Biochemist: Our starting design is a 76-residue minibinder: SIPLQFFNGKKLITIRIQPPPKSMKKVYRAVAAVIKLQSSGKKLTAKEIKARLKERLKDEPDIKIEVTNADGSDDN

Its target is a PTS EIIA type-4 domain-containing protein from Gemmatimonadota: MSDGVEQETPVRAIVAGHGTFASGIISAVDQITGRGGQFVAFSNTGLGLDDIQGTLAAALDASHARVIFTDLPAGSCTMAVRRMIRDRPGVLLVTGINLSLLLDFAMQDDADPAHAVQAALDRGRASMVVHGA

The predicted pose of the binder on its target:
């Protein structure tokens, strides 16, 4: 029993999206890697743009996270983040994510967020292939 | 209400924040309390999380906080 040896689990990134997209994708990352604790999930369900923007800004400002992942290249989560990061230098938005992208990010030990994001993006893009064509 | 979800050990925890209408400062404060609690890395039950959030936000009685396991289970 590892009592009293639990490590700090800082929030490295926020995942935002429609429905249960964000909670579902971090659940899959956790199942595969045990590293889902690096993320906080946010759903836009039932919220207007100002509430989405305010909540995501608060989560970002209260953490040391420098990366926000969203489900789609457009929509209320992505729009809210784009508005918010205009005056927050060093915050990165990655849109339209998939599981391979988020898995690669979660497995990176690199402290540089820009490097981790670029590697994750490359892996996420490479993971989308067609078979049987 | 505003939902935030994170893992506490093997369970996904949902925290729902209902601030008074048009009170973005209270939204910021409530969200910050949740994030700081998550960043501490302590494995807490949903009931313990709720109790700590209520204590941190005791001067903001207008903010309503619900904390549940996302799968609807009890703390085990």
């Amino acid at each position: 029993m590892s009592d009293g040896v639990e490590q700090e689990t800082p929030v490295r990134a926020i995942v935002a999206g429609h429905g249960t997209f964000a909670s579902g994708i971090i659940s899959a990352v956790d199942q595969i890697t045990g590293r889902g604790g690096q993320f906080v999930a946010f759903s836009n369900t039932g919220l207007g743009l100002d509430d989405i923007q305010g909540t995501l800004a608060a989560a970002l400002d209260a953490s040391h996270a420098r990366v926000i992942f969203t489900d789609l290249p457009a929509g209320s989560c992505t729009m809210a983040v784009r508005r918010m990061i205009r005056d927050r230098p060093g915050v990165l938005l990655v849109t339209g994510i998939n599981l391979s992208l988020l898995l690669d990010f979660a497995m990176q030990d690199d402290a540089d967020p820009a490097h981790a994001v670029q590697a994750a993006l490359d892996r996420g893009r490479a993971s989308m292939v067609v078979h049987g064509a | 209400s505003i939902p935030l979800q994170f893992f506490n050990g093997k369970k996904l925890i949902t925290i729902r924040i209902q601030p008074p209408p048009k009170s973005m400062k209270k939204v910021y404060r409530a969200v910050a309390a949740v994030i700081k609690l998550q960043s501490s890395g302590k494995k807490l039950t949903a009931k313990e999380i709720k109790a700590r959030l209520k204590e941190r936000l005791k001067d903001e009685p207008d903010i309503k906080i619900e904390v549940t396991n996302a799968d609807g289970s009890d703390d085990n």

How does the binder sit?

Structural biologist: Every structure and binding outcome here is predicted; none is measured. The binder's first strand pairs, through Gln5, with the backbone of target Ala41, while its Leu4 lies against target Val40 and Phe42. Its first helix sets Met24, Tyr28, Val31 and Ile35 along the target helix that includes Gly54 to Ala62.

Biochemist: Is binding diminished by the binder mutation Gln5 to Glu?

Structural biologist: Yes, predicted binding is greatly diminished. Gln5 hydrogen-bonds to target Ser23 beside the strand pairing, whereas the variant has no reliable placement. The added charge may be unwelcome in this design.

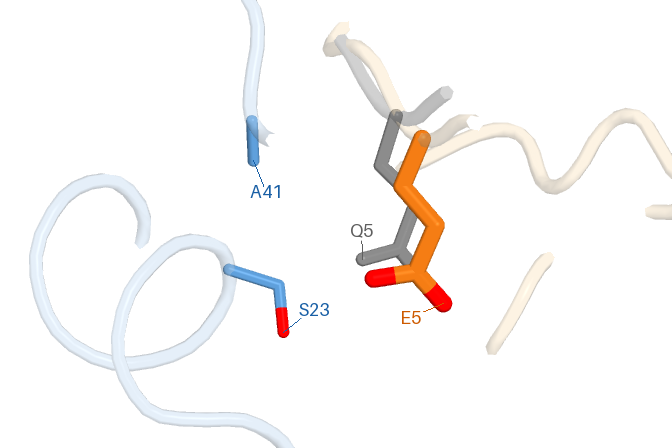
Gln5 to Glu, overlaid on the earlier pose near target Ser23 and Ala41, with the old side chain gray, the new orange and target residues blue. Throughout, dashed lines are the polar contacts of just the one model drawn; the text counts only contacts that most of the models share.

Biochemist: If you tried Ile35 to Arg, what would you anticipate?

Structural biologist: A steep predicted decline. Ile35 nestles among target Val40, Ala59, Ala62 and Ser63; with arginine, the binder's position becomes uncertain. This largely nonpolar patch probably cannot accommodate a long, charged side chain.

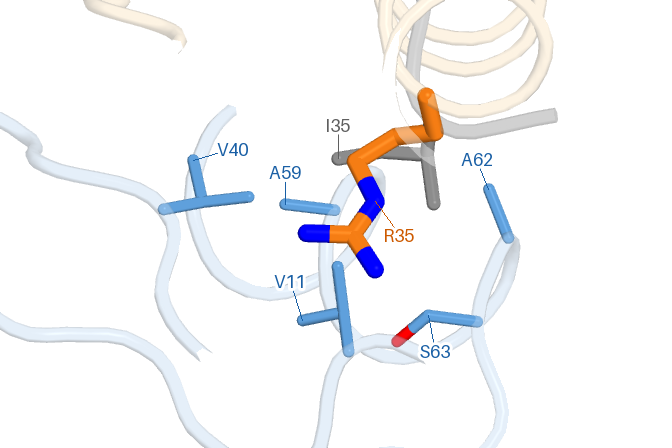
Ile35 to Arg, with target Val40, Ala59, Ala62 and Ser63.

Biochemist: Is Ile35 to Tyr bad news for binding?

Structural biologist: Yes, modelled binding suffers badly. Again no dependable arrangement replaces the isoleucine's packing. Tyrosine is uncharged, so bulk or shape likely matters too.

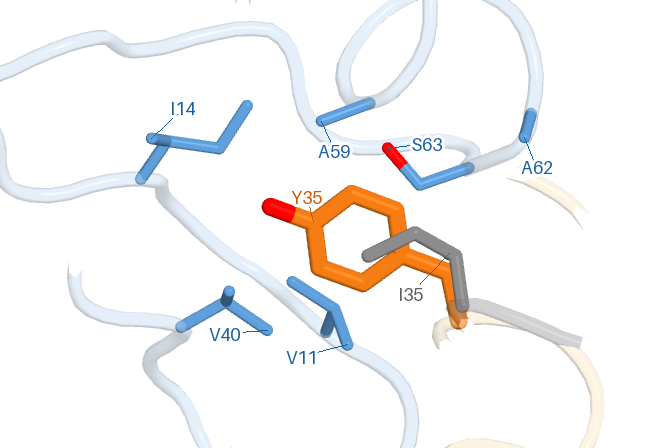
Ile35 to Tyr, overlaid on the earlier pose near target Val40, Ala59 and Ala62.

Biochemist: Before I put Phe7 to Ile on the order sheet, does it hurt binding?

Structural biologist: No, it is predicted to help greatly, giving the best design so far. Isoleucine keeps the ring's contacts with target Ile26, Asp30 and Gly36 but drops Ser27. A compact, branched side chain may fit better, though the contacts alone don't explain such a gain.

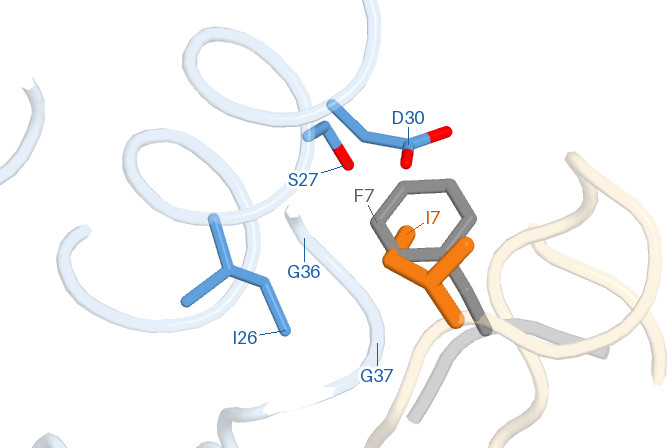
Phe7 to Ile, with target Ile26, Ser27, Asp30 and Gly36.

Biochemist: Keeping Ile7, does Leu12 to Met diminish binding?

Structural biologist: Yes, in the prediction. Leu12, on the binder's second strand, touches target Ser23. Methionine also reaches target Ser27, but binder Ile7 loses target Ile26, so the longer chain may disturb neighbouring packing.

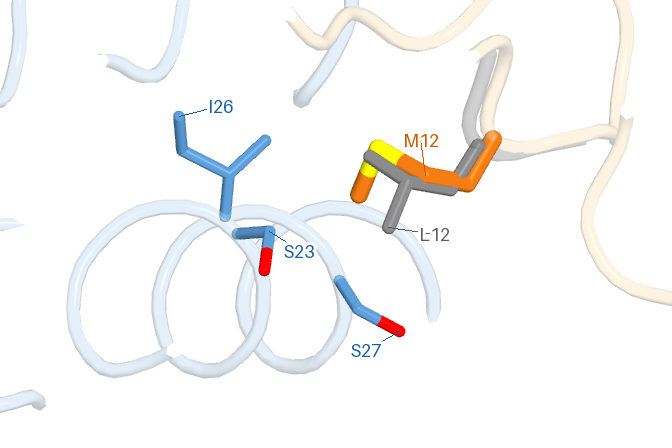
Leu12 to Met, with target Ser23, Ile26 and Ser27.

Biochemist: What would you anticipate from Val31 to Ile, Ser39 to Asp and Gly41 to Asn together?

Structural biologist: A large computed decline. Ile31 retains valine's contacts with target Ala58 and Ala59 and adds Thr55. Asp39 hydrogen-bonds to the backbone of target Val11, which serine only grazes, while Asn41 loses glycine's faint contact with the target's N-terminal loop. These contacts don't explain the drop or single out a mutation.

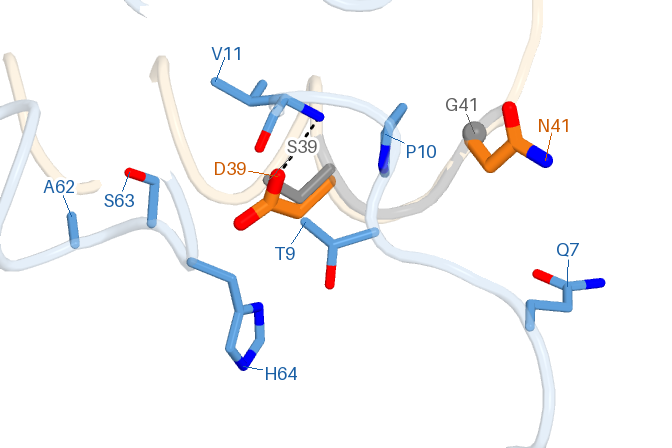
Ser39 to Asp and Gly41 to Asn, with target Gln7, Thr9, Pro10 and Val11.

Biochemist: Is Gln38 to Lys bad news?

Structural biologist: No, good news: predicted binding rises, making this the best design so far. Lysine keeps this helix position's hydrogen bond to the backbone of target Gly37, adds hydrogen bonds with target Thr9, and lies against target Val11 and Val40. Its long hydrocarbon stem plausibly suits the valines while its amine reaches oxygen atoms beyond.

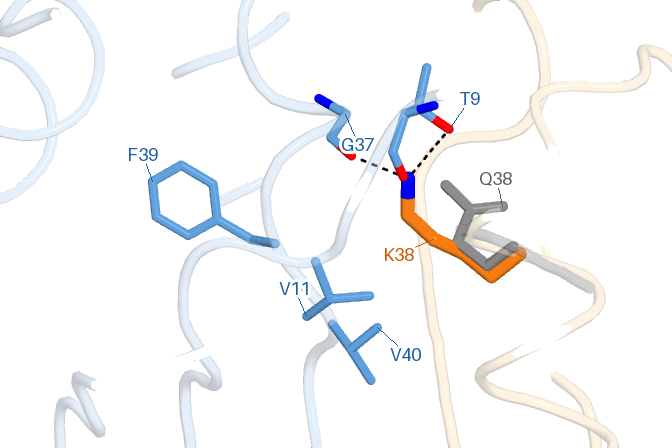
Gln38 to Lys, with target Thr9, Val11, Gly37 and Val40.

Biochemist: With Lys38 carried forward, is binding diminished by Lys10 to Phe, Met24 to Gln and Val31 to Ala?

Structural biologist: Yes, sharply, as modelled. Phe10 loses lysine's glancing contact with target Asp30, while Gln24 hydrogen-bonds to target Asp51, which methionine only brushes. Ala31 gives up most of valine's packing against target Thr55, Ala58 and Ala59. That could leave a gap, but this round doesn't isolate it.

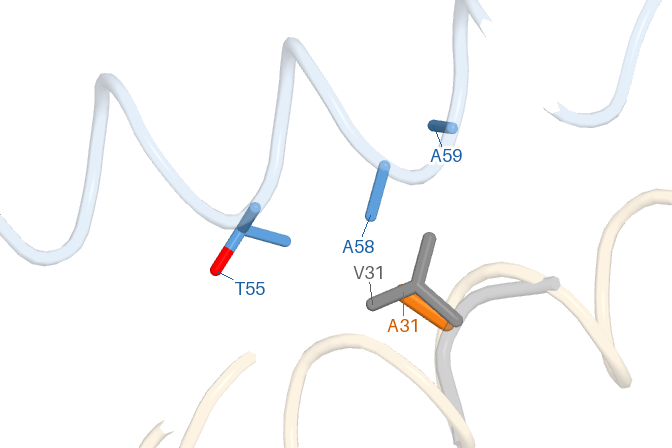
Val31 to Ala, with target Thr55, Ala58 and Ala59.

Biochemist: What would you expect from Lys10 to Ala alone?

Structural biologist: Essentially no change in predicted binding, so Lys10 stays. Either residue merely skims target Asp30, suggesting this loop side chain contributes little.

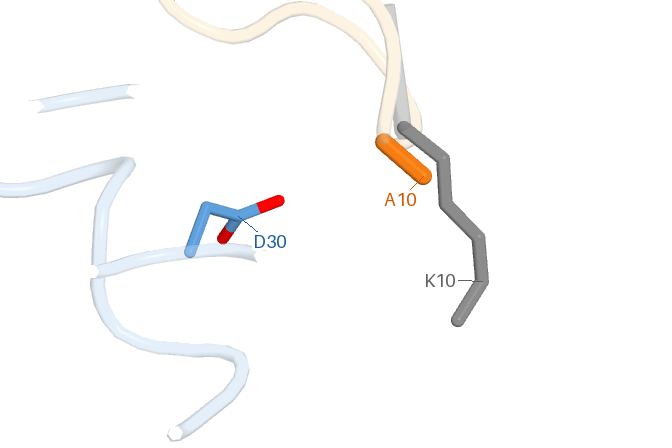
Lys10 to Ala, with target Asp30.

Biochemist: Frankly, is Tyr28 to Phe bad news?

Structural biologist: Yes, computed binding suffers. Tyrosine rests on target Ala57, Ala58 and Asp61 and hydrogen-bonds to target Asp61 and Arg88. Without the hydroxyl, the ring lies against target Gly54, Thr55 and Ala58, which apparently doesn't repay the lost bonds.

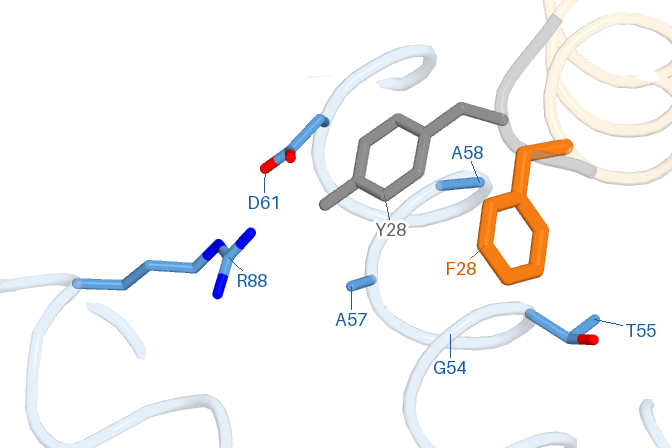
Tyr28 to Phe, with target Gly54, Ala58, Asp61 and Arg88.

Biochemist: Before I order Ile35 to Ala, does it hurt?

Structural biologist: Yes, predicted binding suffers severely, and no convincing pose emerges. A methyl group probably cannot fill isoleucine's space between target Val40 and the neighbouring helix. With larger replacements also faring poorly, this looks like a closely fitted site.

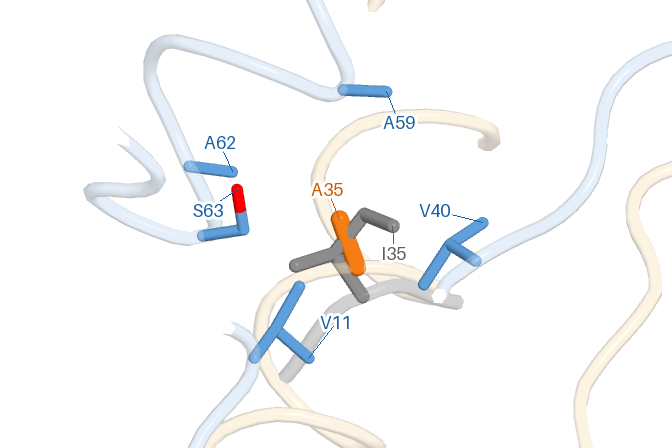
Ile35 to Ala, with target Val40, Ala59, Ala62 and Ser63.

Biochemist: Is binding diminished with Ser1 to Ile, Pro3 to Tyr and Ile7 to Lys?

Structural biologist: Yes, greatly, by prediction. Ile1, like serine, hardly meets the target. Tyr3 replaces proline's packing on target Ser43 with a backbone hydrogen bond. Lys7 gains a salt bridge to target Asp30, but both it and binder Leu12 lose target Ile26. Lost nonpolar packing may outweigh the new bonds, though the mutations' effects can't be separated.

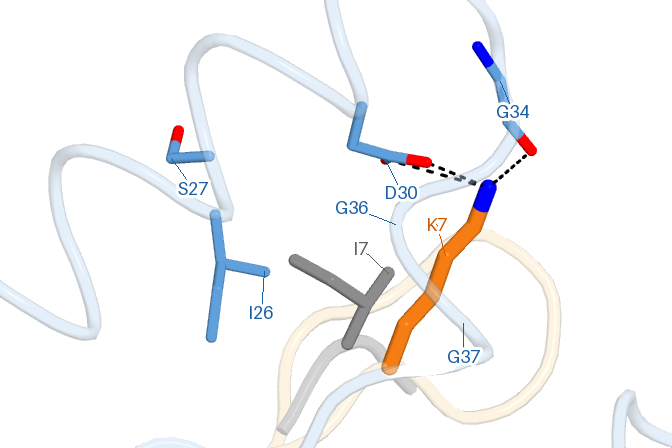
Ile7 to Lys, with target Ile26, Asp30, Gly34 and Gly36.

Biochemist: If you tried Val31 to Asn, what would you anticipate?

Structural biologist: A large decline in modelled binding. Valine covers target Thr55, Ala58 and Ala59; asparagine only grazes that threonine. A polar amide seems poorly matched to this methyl-rich surface.

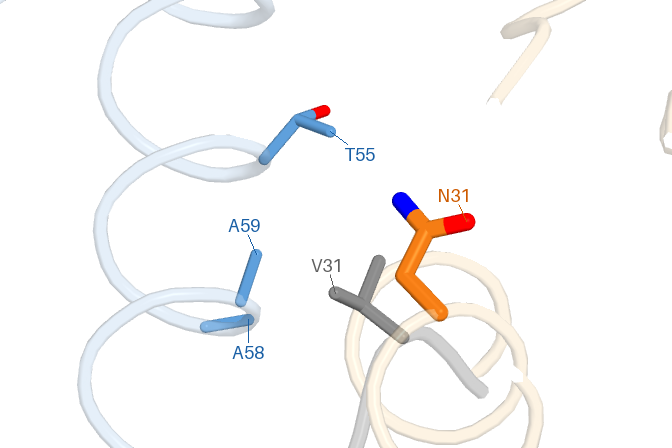
Val31 to Asn, with target Thr55, Ala58 and Ala59.

Biochemist: Does Lys38 to Leu spell trouble?

Structural biologist: Yes, expected binding falls steeply, and the binder cannot be placed with confidence. Leucine's side chain cannot hydrogen-bond to target Thr9 or Gly37, so nonpolar character alone appears insufficient here.

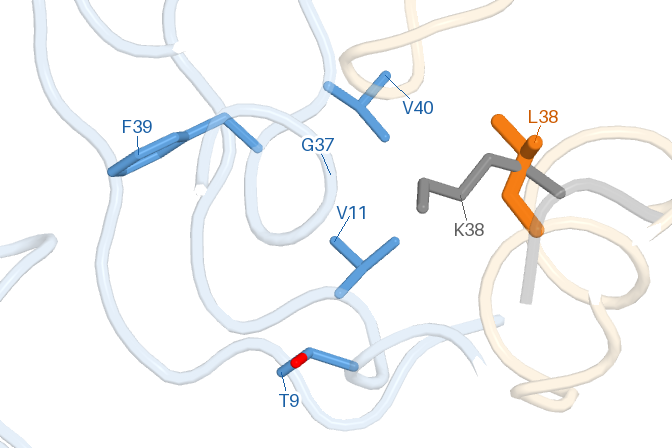
Lys38 to Leu, with target Thr9, Val11, Gly37 and Val40.

Biochemist: Before I order Gln5 to Glu, now alongside Ile7 and Lys38, does it hurt?

Structural biologist: Yes, predicted binding suffers, though less drastically than before. Glutamate keeps the pairing with target Ala41 and adds a hydrogen bond to target Ser23. Elsewhere, binder Pro3 loses target Ser43 and binder Tyr28 loses its bond to target Asp61, perhaps outweighing that gain.

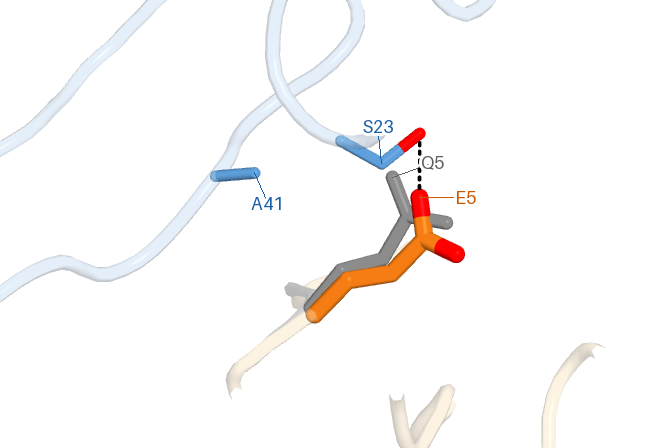
Gln5 to Glu, with target Ser23 and Ala41.

Biochemist: Is binding diminished by combining Pro3 to Gln, Gln5 to Glu and Tyr28 to Gln?

Structural biologist: No, it is predicted to be enhanced, and all three carry forward. Gln3 only brushes target Ser43, where proline packs. Glu5 again bonds to target Ser23, and Gln28 touches target Ala58 without tyrosine's hydrogen bonds. Binder Leu4 regains target Phe42, and binder Lys42 meets target Glu6. Since Glu5 alone is unfavorable, context evidently matters, but the contacts don't clearly explain the improvement.

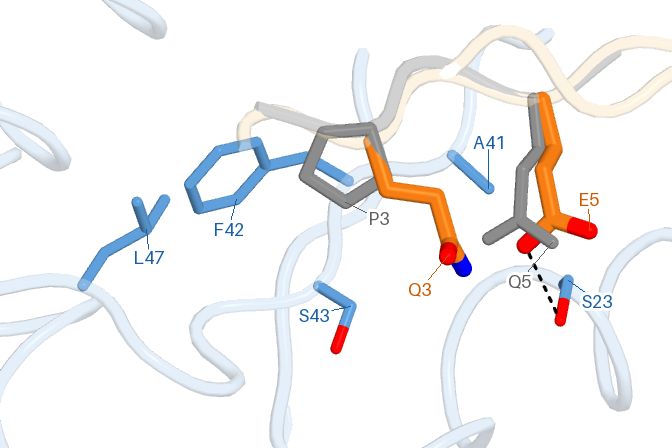
Gln5 to Glu and Pro3 to Gln, with target Ser23, Ala41, Phe42 and Ser43.

Biochemist: From there, what would you anticipate for Leu4 to Met, Glu5 to Gln and Ser39 to Tyr?

Structural biologist: A decline in computed binding. Met4 keeps leucine's contacts with target Val40 and Phe42, Gln5 loses the hydrogen bond to target Ser23, and Tyr39 trades a backbone bond with target Thr9 for packing on target Pro10 and His64. Binder Gln28 and Val31 lose contacts with the target helix, so the combination may unseat the binder's helix.

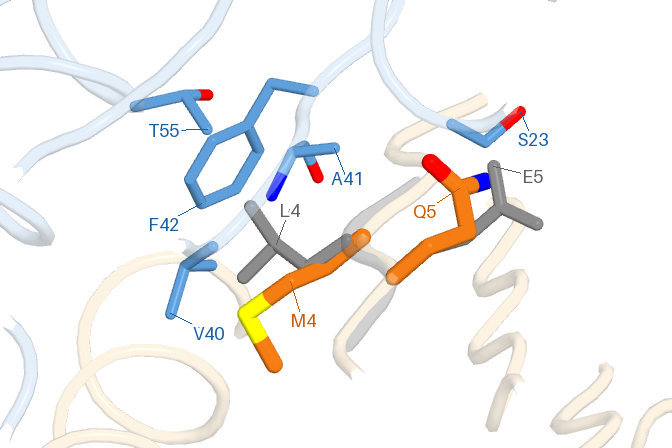
Glu5 to Gln and Leu4 to Met, with target Ser23, Val40, Ala41 and Phe42.

Biochemist: Which design is best overall?

Structural biologist: The one carrying Pro3 to Gln, Gln5 to Glu, Phe7 to Ile, Tyr28 to Gln and Gln38 to Lys. It has a confidently modelled interface and is predicted to bind far better than the start: SIQLEFINGKKLITIRIQPPPKSMKKVQRAVAAVIKLKSSGKKLTAKEIKARLKERLKDEPDIKIEVTNADGSDDN

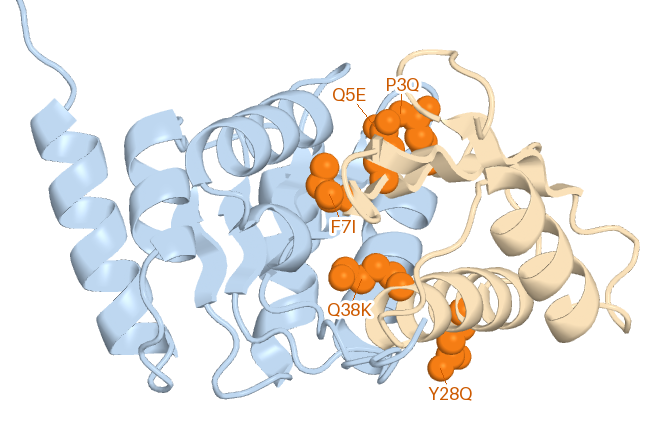
The final complex, with the target pale blue, the binder pale orange and side chains differing from the start as orange spheres.

Biochemist: So what does this target want from a binder?

Structural biologist: The predictions favor a strand paired with target Ala41, with binder Leu4 against target Val40 and Phe42, a compact Ile7 beside target Asp30 and Gly36, and a neighbouring Leu12 on target Ser23 and Ile26. On the binder's helix, they favor branched, nonpolar Val31 and Ile35 against the target's alanine-rich face, plus Lys38, a long hydrogen-bond donor reaching target Thr9 and Gly37.

Binder Glu5 is favored only in company with Gln3 and Gln28, and at position 28 tyrosine does better than phenylalanine. The predictions argue against asparagine at 31, leucine at 38, and tiny, bulky or charged replacements at 35. They also caution against chasing an extra hydrogen bond or salt bridge at the cost of close packing.